Q: Which surface of the target does this nanobody cover?

A: It covers a helical patch and the neighbouring strand and loops of ubiquitin-like protein 5 from Artiodactyla, where lysines and arginines flank a small hydrophobic area. The structures and binding effects all come from computation, and none has been measured.

Q: Here are the sequences, each numbered consecutively rather than by an antibody scheme.

Target: MIEVVCNDCLGKKARVKCNTDDTIRDLKKLIAAQTSTRWNKIVLKKWYTVFKDHVFLGDYEIHDGMNLELYYQ

Starting binder: QVQLVESGGGSVQPGGSLRLSCVVSGYTYSIDFTGWFRQVPGKGLEWVSGIFTYSGSTYYADSVKGRFTISQDNAKNTVYLQMNSLKPEDTAMYYCAADTDDPYVEEPFAYWGKGTQVTVSS

A model of the two together, with the target as the first chain:
């Protein structure tokens, strides 16, 4: 169980508990539950990487306390 | 058409327990994430707990962690919320909601129940 910090372009932060065995899609659904948004409207990024839905968090080396960039499409 | 029906609400004293049920019927699409939400009159919805059907992974809001347990029985198409050590601040209308991978669904959660009242008071 890790906690990631998702920052949107408006400066709002969402702290989301998740597991490295979750996919990016699973993380988007957890964010959606906490933010009242639709999961498939969410884009997660870090630096040059746009995180793809089917990839596990652990495969992107997402770790506890990591800040992710949250965008809506 | 998918329908969600909650049950198991009621009145209980502080420290008591209740188990909520959410029965899913009319299932024609993949539902892979089911959650519990609650609403105090005059307040917004609060996410309480969620479960991924395929993995069984469970998640909780900080306010209920350690006291509530979400679980599923896929043979009965039912998701449960076991609520222990109930507090007056847990008093709310409890809703179950389910998400889907259907790309044509625009709402945050596709399907919602009508709710079941939980009241915790002396």
């Amino acid at each position: 169980m890790i906690e990631v910090v998702c920052n949107d372009c408006l400066g709002k932060k969402a702290r989301v508990k998740c597991n490295t065995d979750d996919t990016i899609r699973d993380l988007k659904k957890l964010i959606a539950a906490q933010t009242s948004t639709r999961w498939n409207k969410i884009v997660l990024k870090k630096w040059y990487t746009v995180f793809k839905d089917h990839v596990f968090l652990g495969d992107y080396e997402i770790h506890d306390g990591m800040n992710l960039e949250l965008y809506y499409q | 058409q998918v329908q969600l029906v909650e049950s198991g609400g009621g009145s209980v004293q502080p420290g008591g327990s209740l188990r909520l049920s959410c029965v899913v019927s009319g299932y024609t699409y993949s539902i892979d994430f089911t959650g519990w939400f609650r609403q105090v009159p005059g307040k917004g919805l609060e996410w309480v707990s969620g479960i991924f059907t395929y993995s069984g992974s469970t998640y909780y809001a900080d306010s209920v962690k350690g006291r509530f347990t979400i679980s599923q029985d896929n043979a009965k198409n039912t998701v449960y919320l076991q609520m222990n050590s109930l507090k007056p601040e847990d008093t709310a209308m409890y809703y179950c909601a389910a998400d889907t991978d259907d790309p044509y669904v625009e709402e945050p959660f596709a399907y919602w129940g009508k709710g079941t009242q939980v009241t915790v008071s002396s």

The first variant is D102N/F109L, in CDR3. Binder D102 has a backbone hydrogen bond with target R38, and F109 rests on target A33. What happens?

A: Predicted binding is essentially unchanged, so the starting design remains the incumbent, the best so far. N102 has no stable partner, and L109 only grazes target R38. Binder F33 picks up target A33 and binder D99 bonds to target W39, perhaps offsetting losses that include binder T100's backbone bonds.

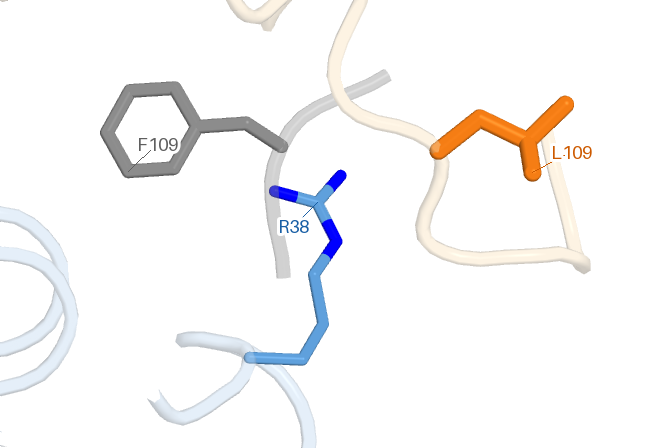
F109L near target R38, with the old binder overlaid on the new pose, the old side chain gray, the new orange and the target blue. Throughout, dashed lines are the polar contacts of just the one model drawn; the text counts only contacts that most of the models share.

Q: Binder D32, in CDR1, forms salt bridges with target R25 and K29, as does D99, in CDR3, with target R38. What about D32W/D99W?

A: That variant is predicted to bind far more weakly. It cannot be placed reliably, so its contacts are unknown. Bulky, neutral rings probably suit this basic surface poorly.

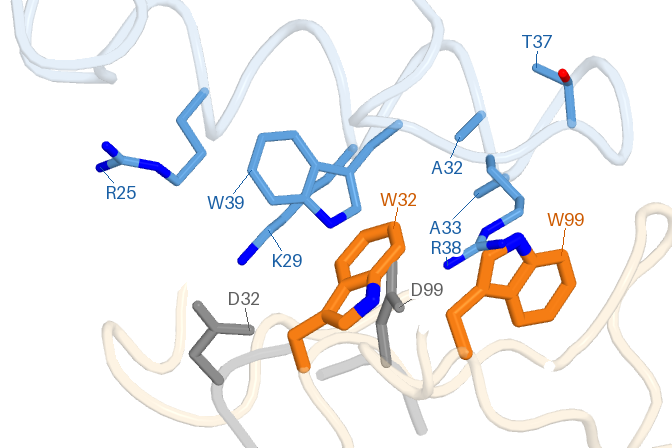
D32W/D99W with target R25, K29, R38 and their neighbours.

Q: D32S/P103E changes the same aspartate, plus a CDR3 proline that brushes target N40. How does it fare?

A: Predicted binding is improved, and this becomes the incumbent. S32 hydrogen-bonds to target K29. E103 lies against target W39 and makes a backbone bond with N40, though it approaches the target's like-charged D53. The added loop contacts may outweigh the lost salt bridges, but neither change is tested alone.

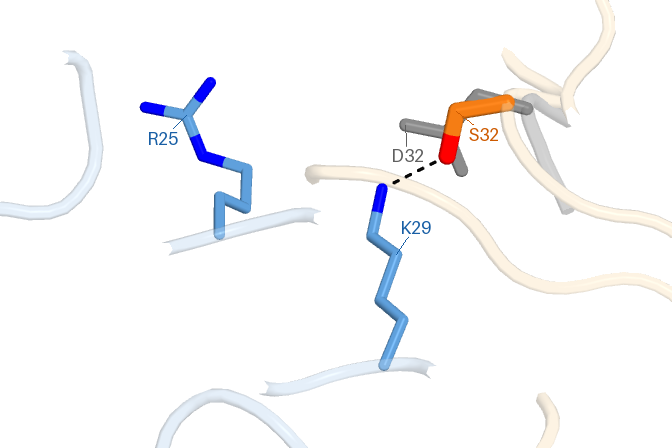
D32S beside target R25 and K29.

Q: In CDR3, P108 sits against target S36 and T37, and F109 against target A33. What does P108N/F109V do?

A: It reduces predicted binding. N108 leans on target R38, which V109 hardly reaches, and binder T100, D102 and V105 lose their backbone bonds to that arginine. The original rings may help hold the loop in shape.

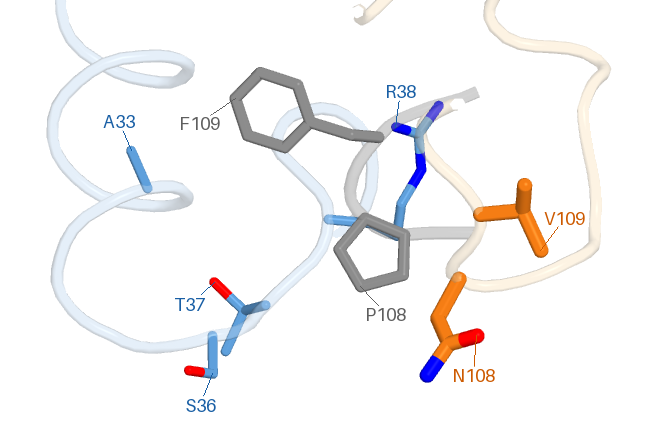
P108N/F109V with target A33, S36, T37 and R38.

Q: And T58Y/Y59V, in CDR2? T58 skims target M1, while Y59 nestles among target M1, K17, C18 and L30 and hydrogen-bonds to N19 and D22.

A: Predicted binding is greatly reduced, and no dependable pose emerges. Valine lacks tyrosine's reach and hydroxyl, a plausible cause, although the added bulk at binder position 58 could contribute.

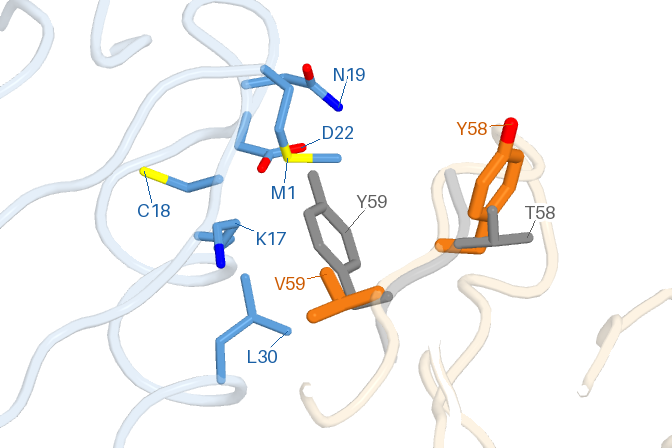
T58Y/Y59V overlaid on the earlier design's pose, with target M1, K17, C18, N19, D22 and L30.

Q: Binder D99 and D102 both engage target R38, by a salt bridge and a backbone bond respectively. What comes of D99G/D102E?

A: It is predicted to bind much more weakly. Its placement is uncertain, but glycine removes a charge and adds flexibility, which might unsettle CDR3. The longer glutamate may also fit badly.

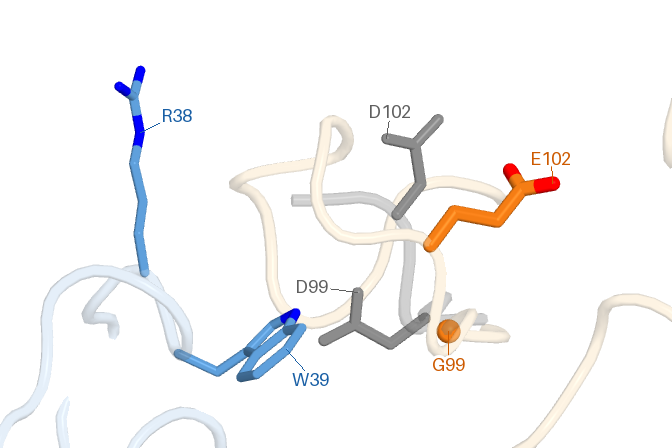
D99G/D102E near target R38 and W39.

Q: F52, in CDR2, lies across target D26, K29 and L30, and binder F109 meets target A33. How about F52V/F109W?

A: Predicted binding is reduced. W109 still meets target A33, but V52 reaches only target D26, and binder D62 loses its salt bridge to target K17. Thinner coverage of the helix may be responsible, even though binder W47 gains target L30 and binder S55 and S57 bond to target D22.

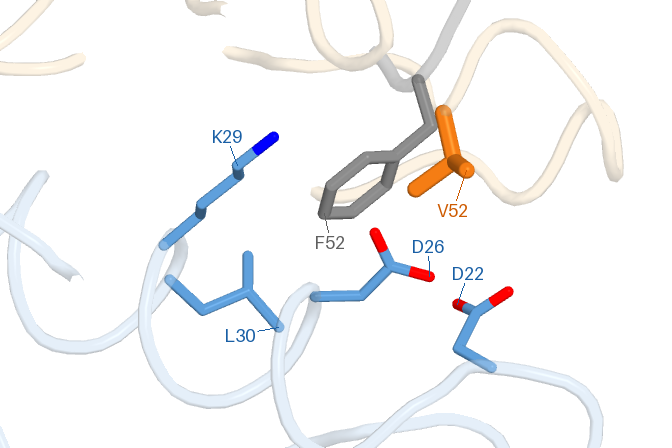
F52V with target D22, D26, K29 and L30.

Q: What about S32W/D102E, where the serine hydrogen-bonds to target K29 and the aspartate has its backbone bond with target R38?

A: The result is a large reduction in predicted binding, without a trustworthy pose. Tryptophan may crowd the target lysine. Both changes also appeared in earlier poor variants, always with a partner, so the blame cannot be divided.

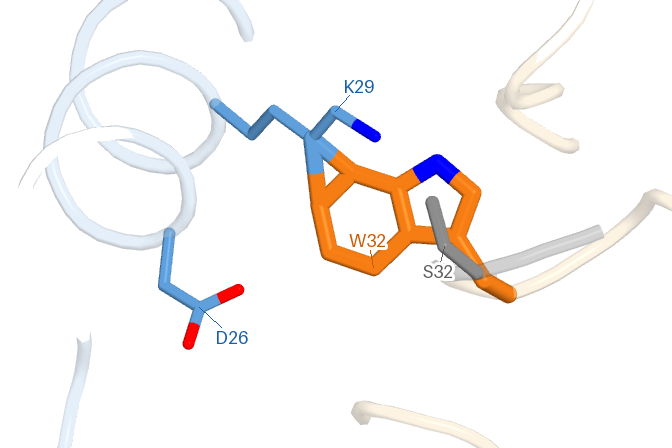
S32W beside target D26 and K29.

Q: F52Y/P108Q alters the ring over target D26, K29 and L30 and the proline against target S36 and T37. What is the prediction?

A: This variant is predicted to bind far more weakly. No reliable contacts can be read. Both changes put polar groups where nonpolar side chains sat, and burying such groups without partners could be costly.

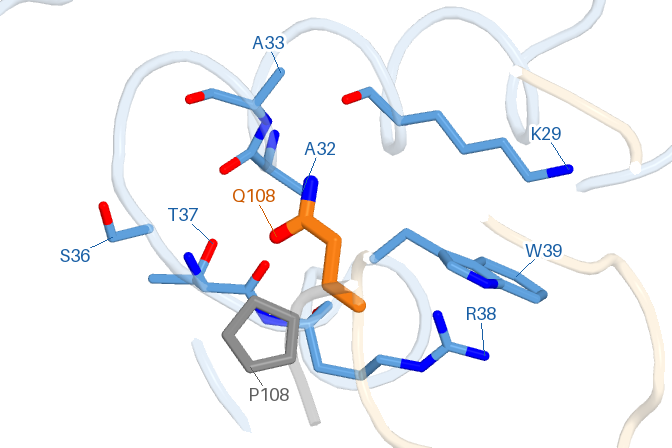
P108Q overlaid on the earlier design's pose, with target residues including S36, T37 and R38.

Q: In the incumbent, Y54 in CDR2 has no consistent contact, and T100 in CDR3 makes backbone bonds with target R38 and W39. What does Y54R/T100N give?

A: It is predicted to bind more tightly, and both changes carry forward. N100 has backbone bonds with target K29 and W39 and a hydrogen bond to R38, while binder D101 settles against target R25. R54 finds no steady partner. The rearranged polar network may explain the gain, though the two changes are not separated.

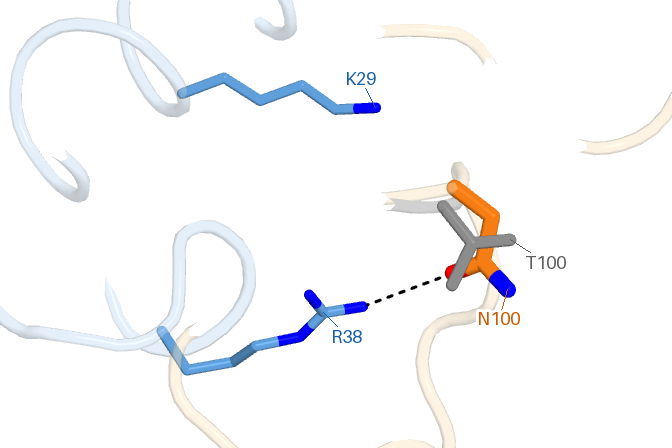
T100N with target K29 and R38.

Q: How does F52Y/F109W do? Those phenylalanines cover target D26, K29 and L30, and target A33, respectively.

A: Predicted binding is sharply reduced, and the binder's position is unresolved. W109 gave a defined pose alongside V52 in an earlier background, so suspicion leans toward the tyrosine's hydroxyl.

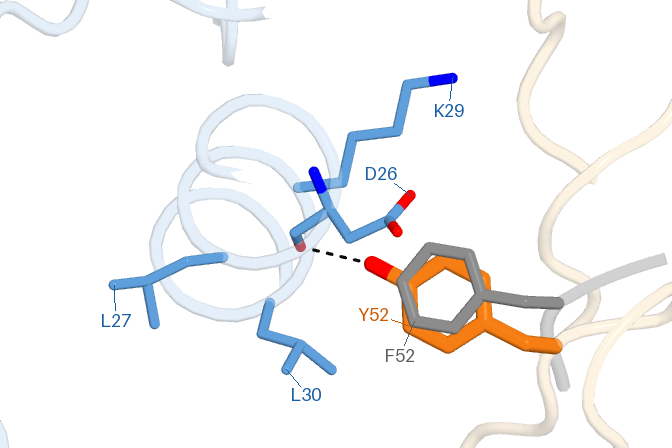
F52Y with target D26, L27, K29 and L30.

Q: F33, in CDR1, shares target K29 and L30 with binder F52. What about F33M/F52Y?

A: It is predicted to bind much more weakly, with no credible pose. Every variant containing F52Y has behaved this way, suggesting the hydroxyl is poorly accommodated, although losing the F33 ring may matter too.

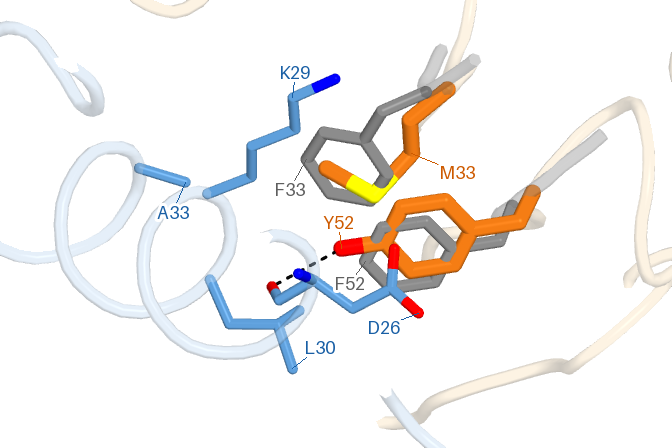
F33M/F52Y with target D26, K29, L30 and A33.

Q: Consider Y59K/E103S. Binder Y59 contacts target M1, K17, C18 and L30 and bonds to N19 and D22; binder E103 has a backbone bond with target N40.

A: Predicted binding is greatly reduced. S103 keeps the backbone bond. K59 forms a salt bridge with target D22 and touches L30, but gives up the tyrosine's other partners, and binder N100 loses its bond to target R38. A new charge pair apparently cannot replace the ring's broad fit.

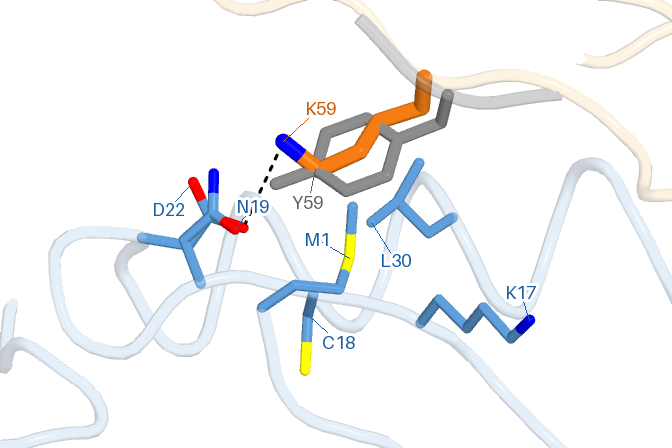
Y59K among target M1, K17, C18, N19, D22 and L30.

Q: And Y59W/A110N, changing that same tyrosine and a CDR3 alanine that just reaches target R38?

A: This one is predicted to bind far more weakly. It has no convincing placement. Tryptophan is larger and lacks the hydroxyl, so aromatic character alone may be insufficient, though A110N could share the blame.

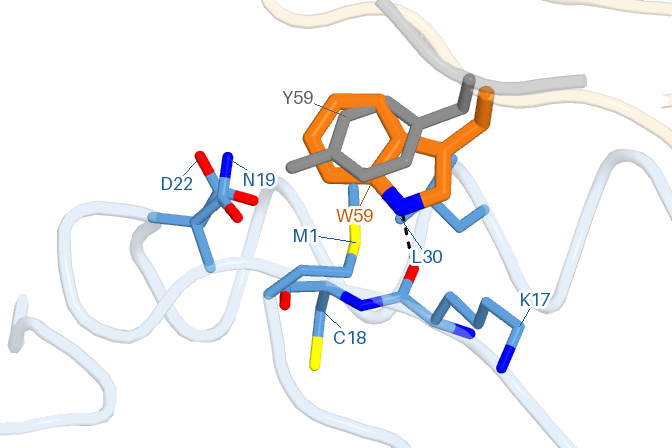
Y59W among target M1, K17, C18, N19, D22 and L30.

Q: In CDR3, Y104 lightly touches target N40, and E107 target R38. What follows from Y104D/E107G?

A: Predicted binding is improved, making this the incumbent. D104 has no lasting contact, G107 only skirts target T37 and R38, and binder N100 loses its bonds to target R38 and W39. The contacts do not explain the gain.

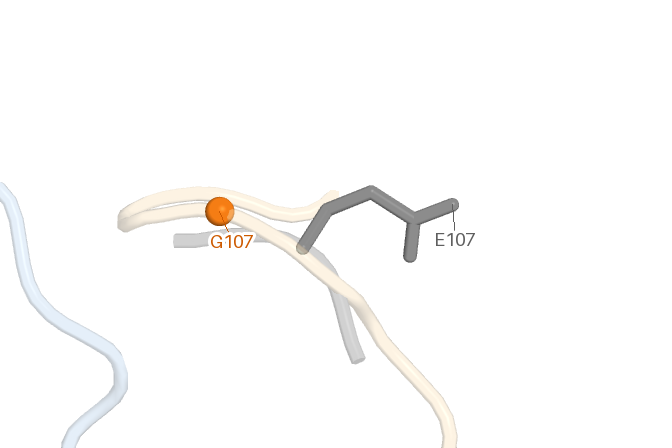
E107G, with no target residue near enough to draw.

Q: Binder V105 rests against target R38, while G107 skirts target T37 and R38. How does V105S/G107E compare?

A: Predicted binding is strongly reduced. S105 only brushes target R38 and N40, and E107 scarcely meets R38. Binder N100 and E103 regain target W39, but E103 again nears target D53. Losing valine's nonpolar contact with the arginine may hurt, as may reversing E107G.

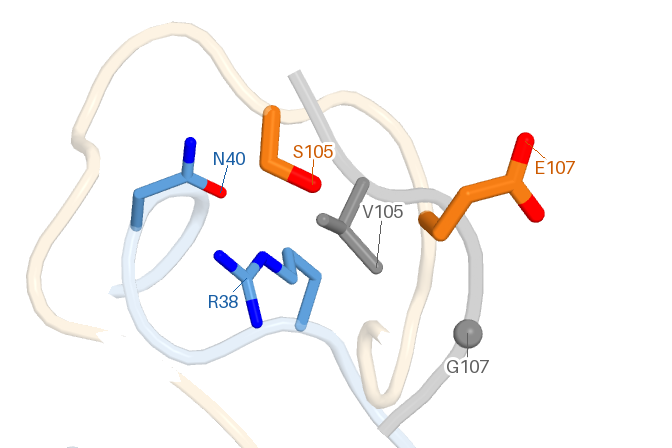
V105S/G107E near target R38 and N40.

Q: Which design is best overall?

A: The one carrying D32S/Y54R/T100N/P103E/Y104D/E107G. It is predicted to bind far more tightly than the start, with moderate confidence in the modelled interface.

Its sequence: QVQLVESGGGSVQPGGSLRLSCVVSGYTYSISFTGWFRQVPGKGLEWVSGIFTRSGSTYYADSVKGRFTISQDNAKNTVYLQMNSLKPEDTAMYYCAADNDDEDVEGPFAYWGKGTQVTVSS

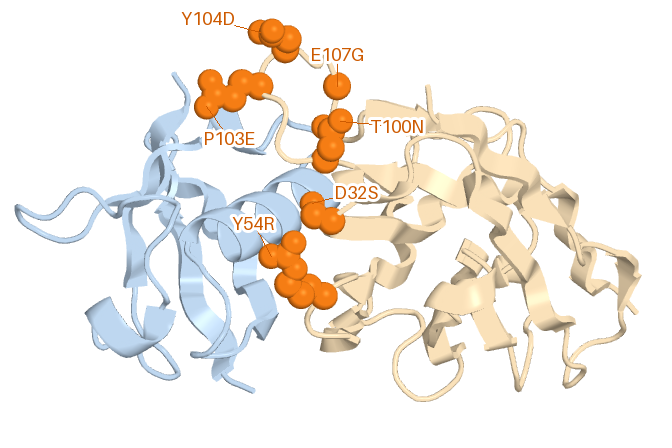
The final complex, with the target pale blue, the binder pale orange and side chains that differ from the start as orange spheres.

Q: What does this target want from a binder?

A: The predictions favor an aromatic cover for the helix: binder F33 and F52 over target K29 and L30, and binder F109 with framework F37 and W47 around target A33. At binder position 59 they favor tyrosine, which combines broad packing with hydrogen bonds to target N19 and D22.

Around target K29 and R38, they favor a small polar side chain at binder position 32, acidic D99 and D101, and a CDR3 that offers backbone hydrogen bonds, with V105 and P108 supplying nonpolar contact. Since changes came in pairs, individual preferences remain inferences. The predictions argue against tryptophan at binder position 32, tyrosine or valine at 52, replacing Y59 or D99, and polar substitutes for V105 or P108.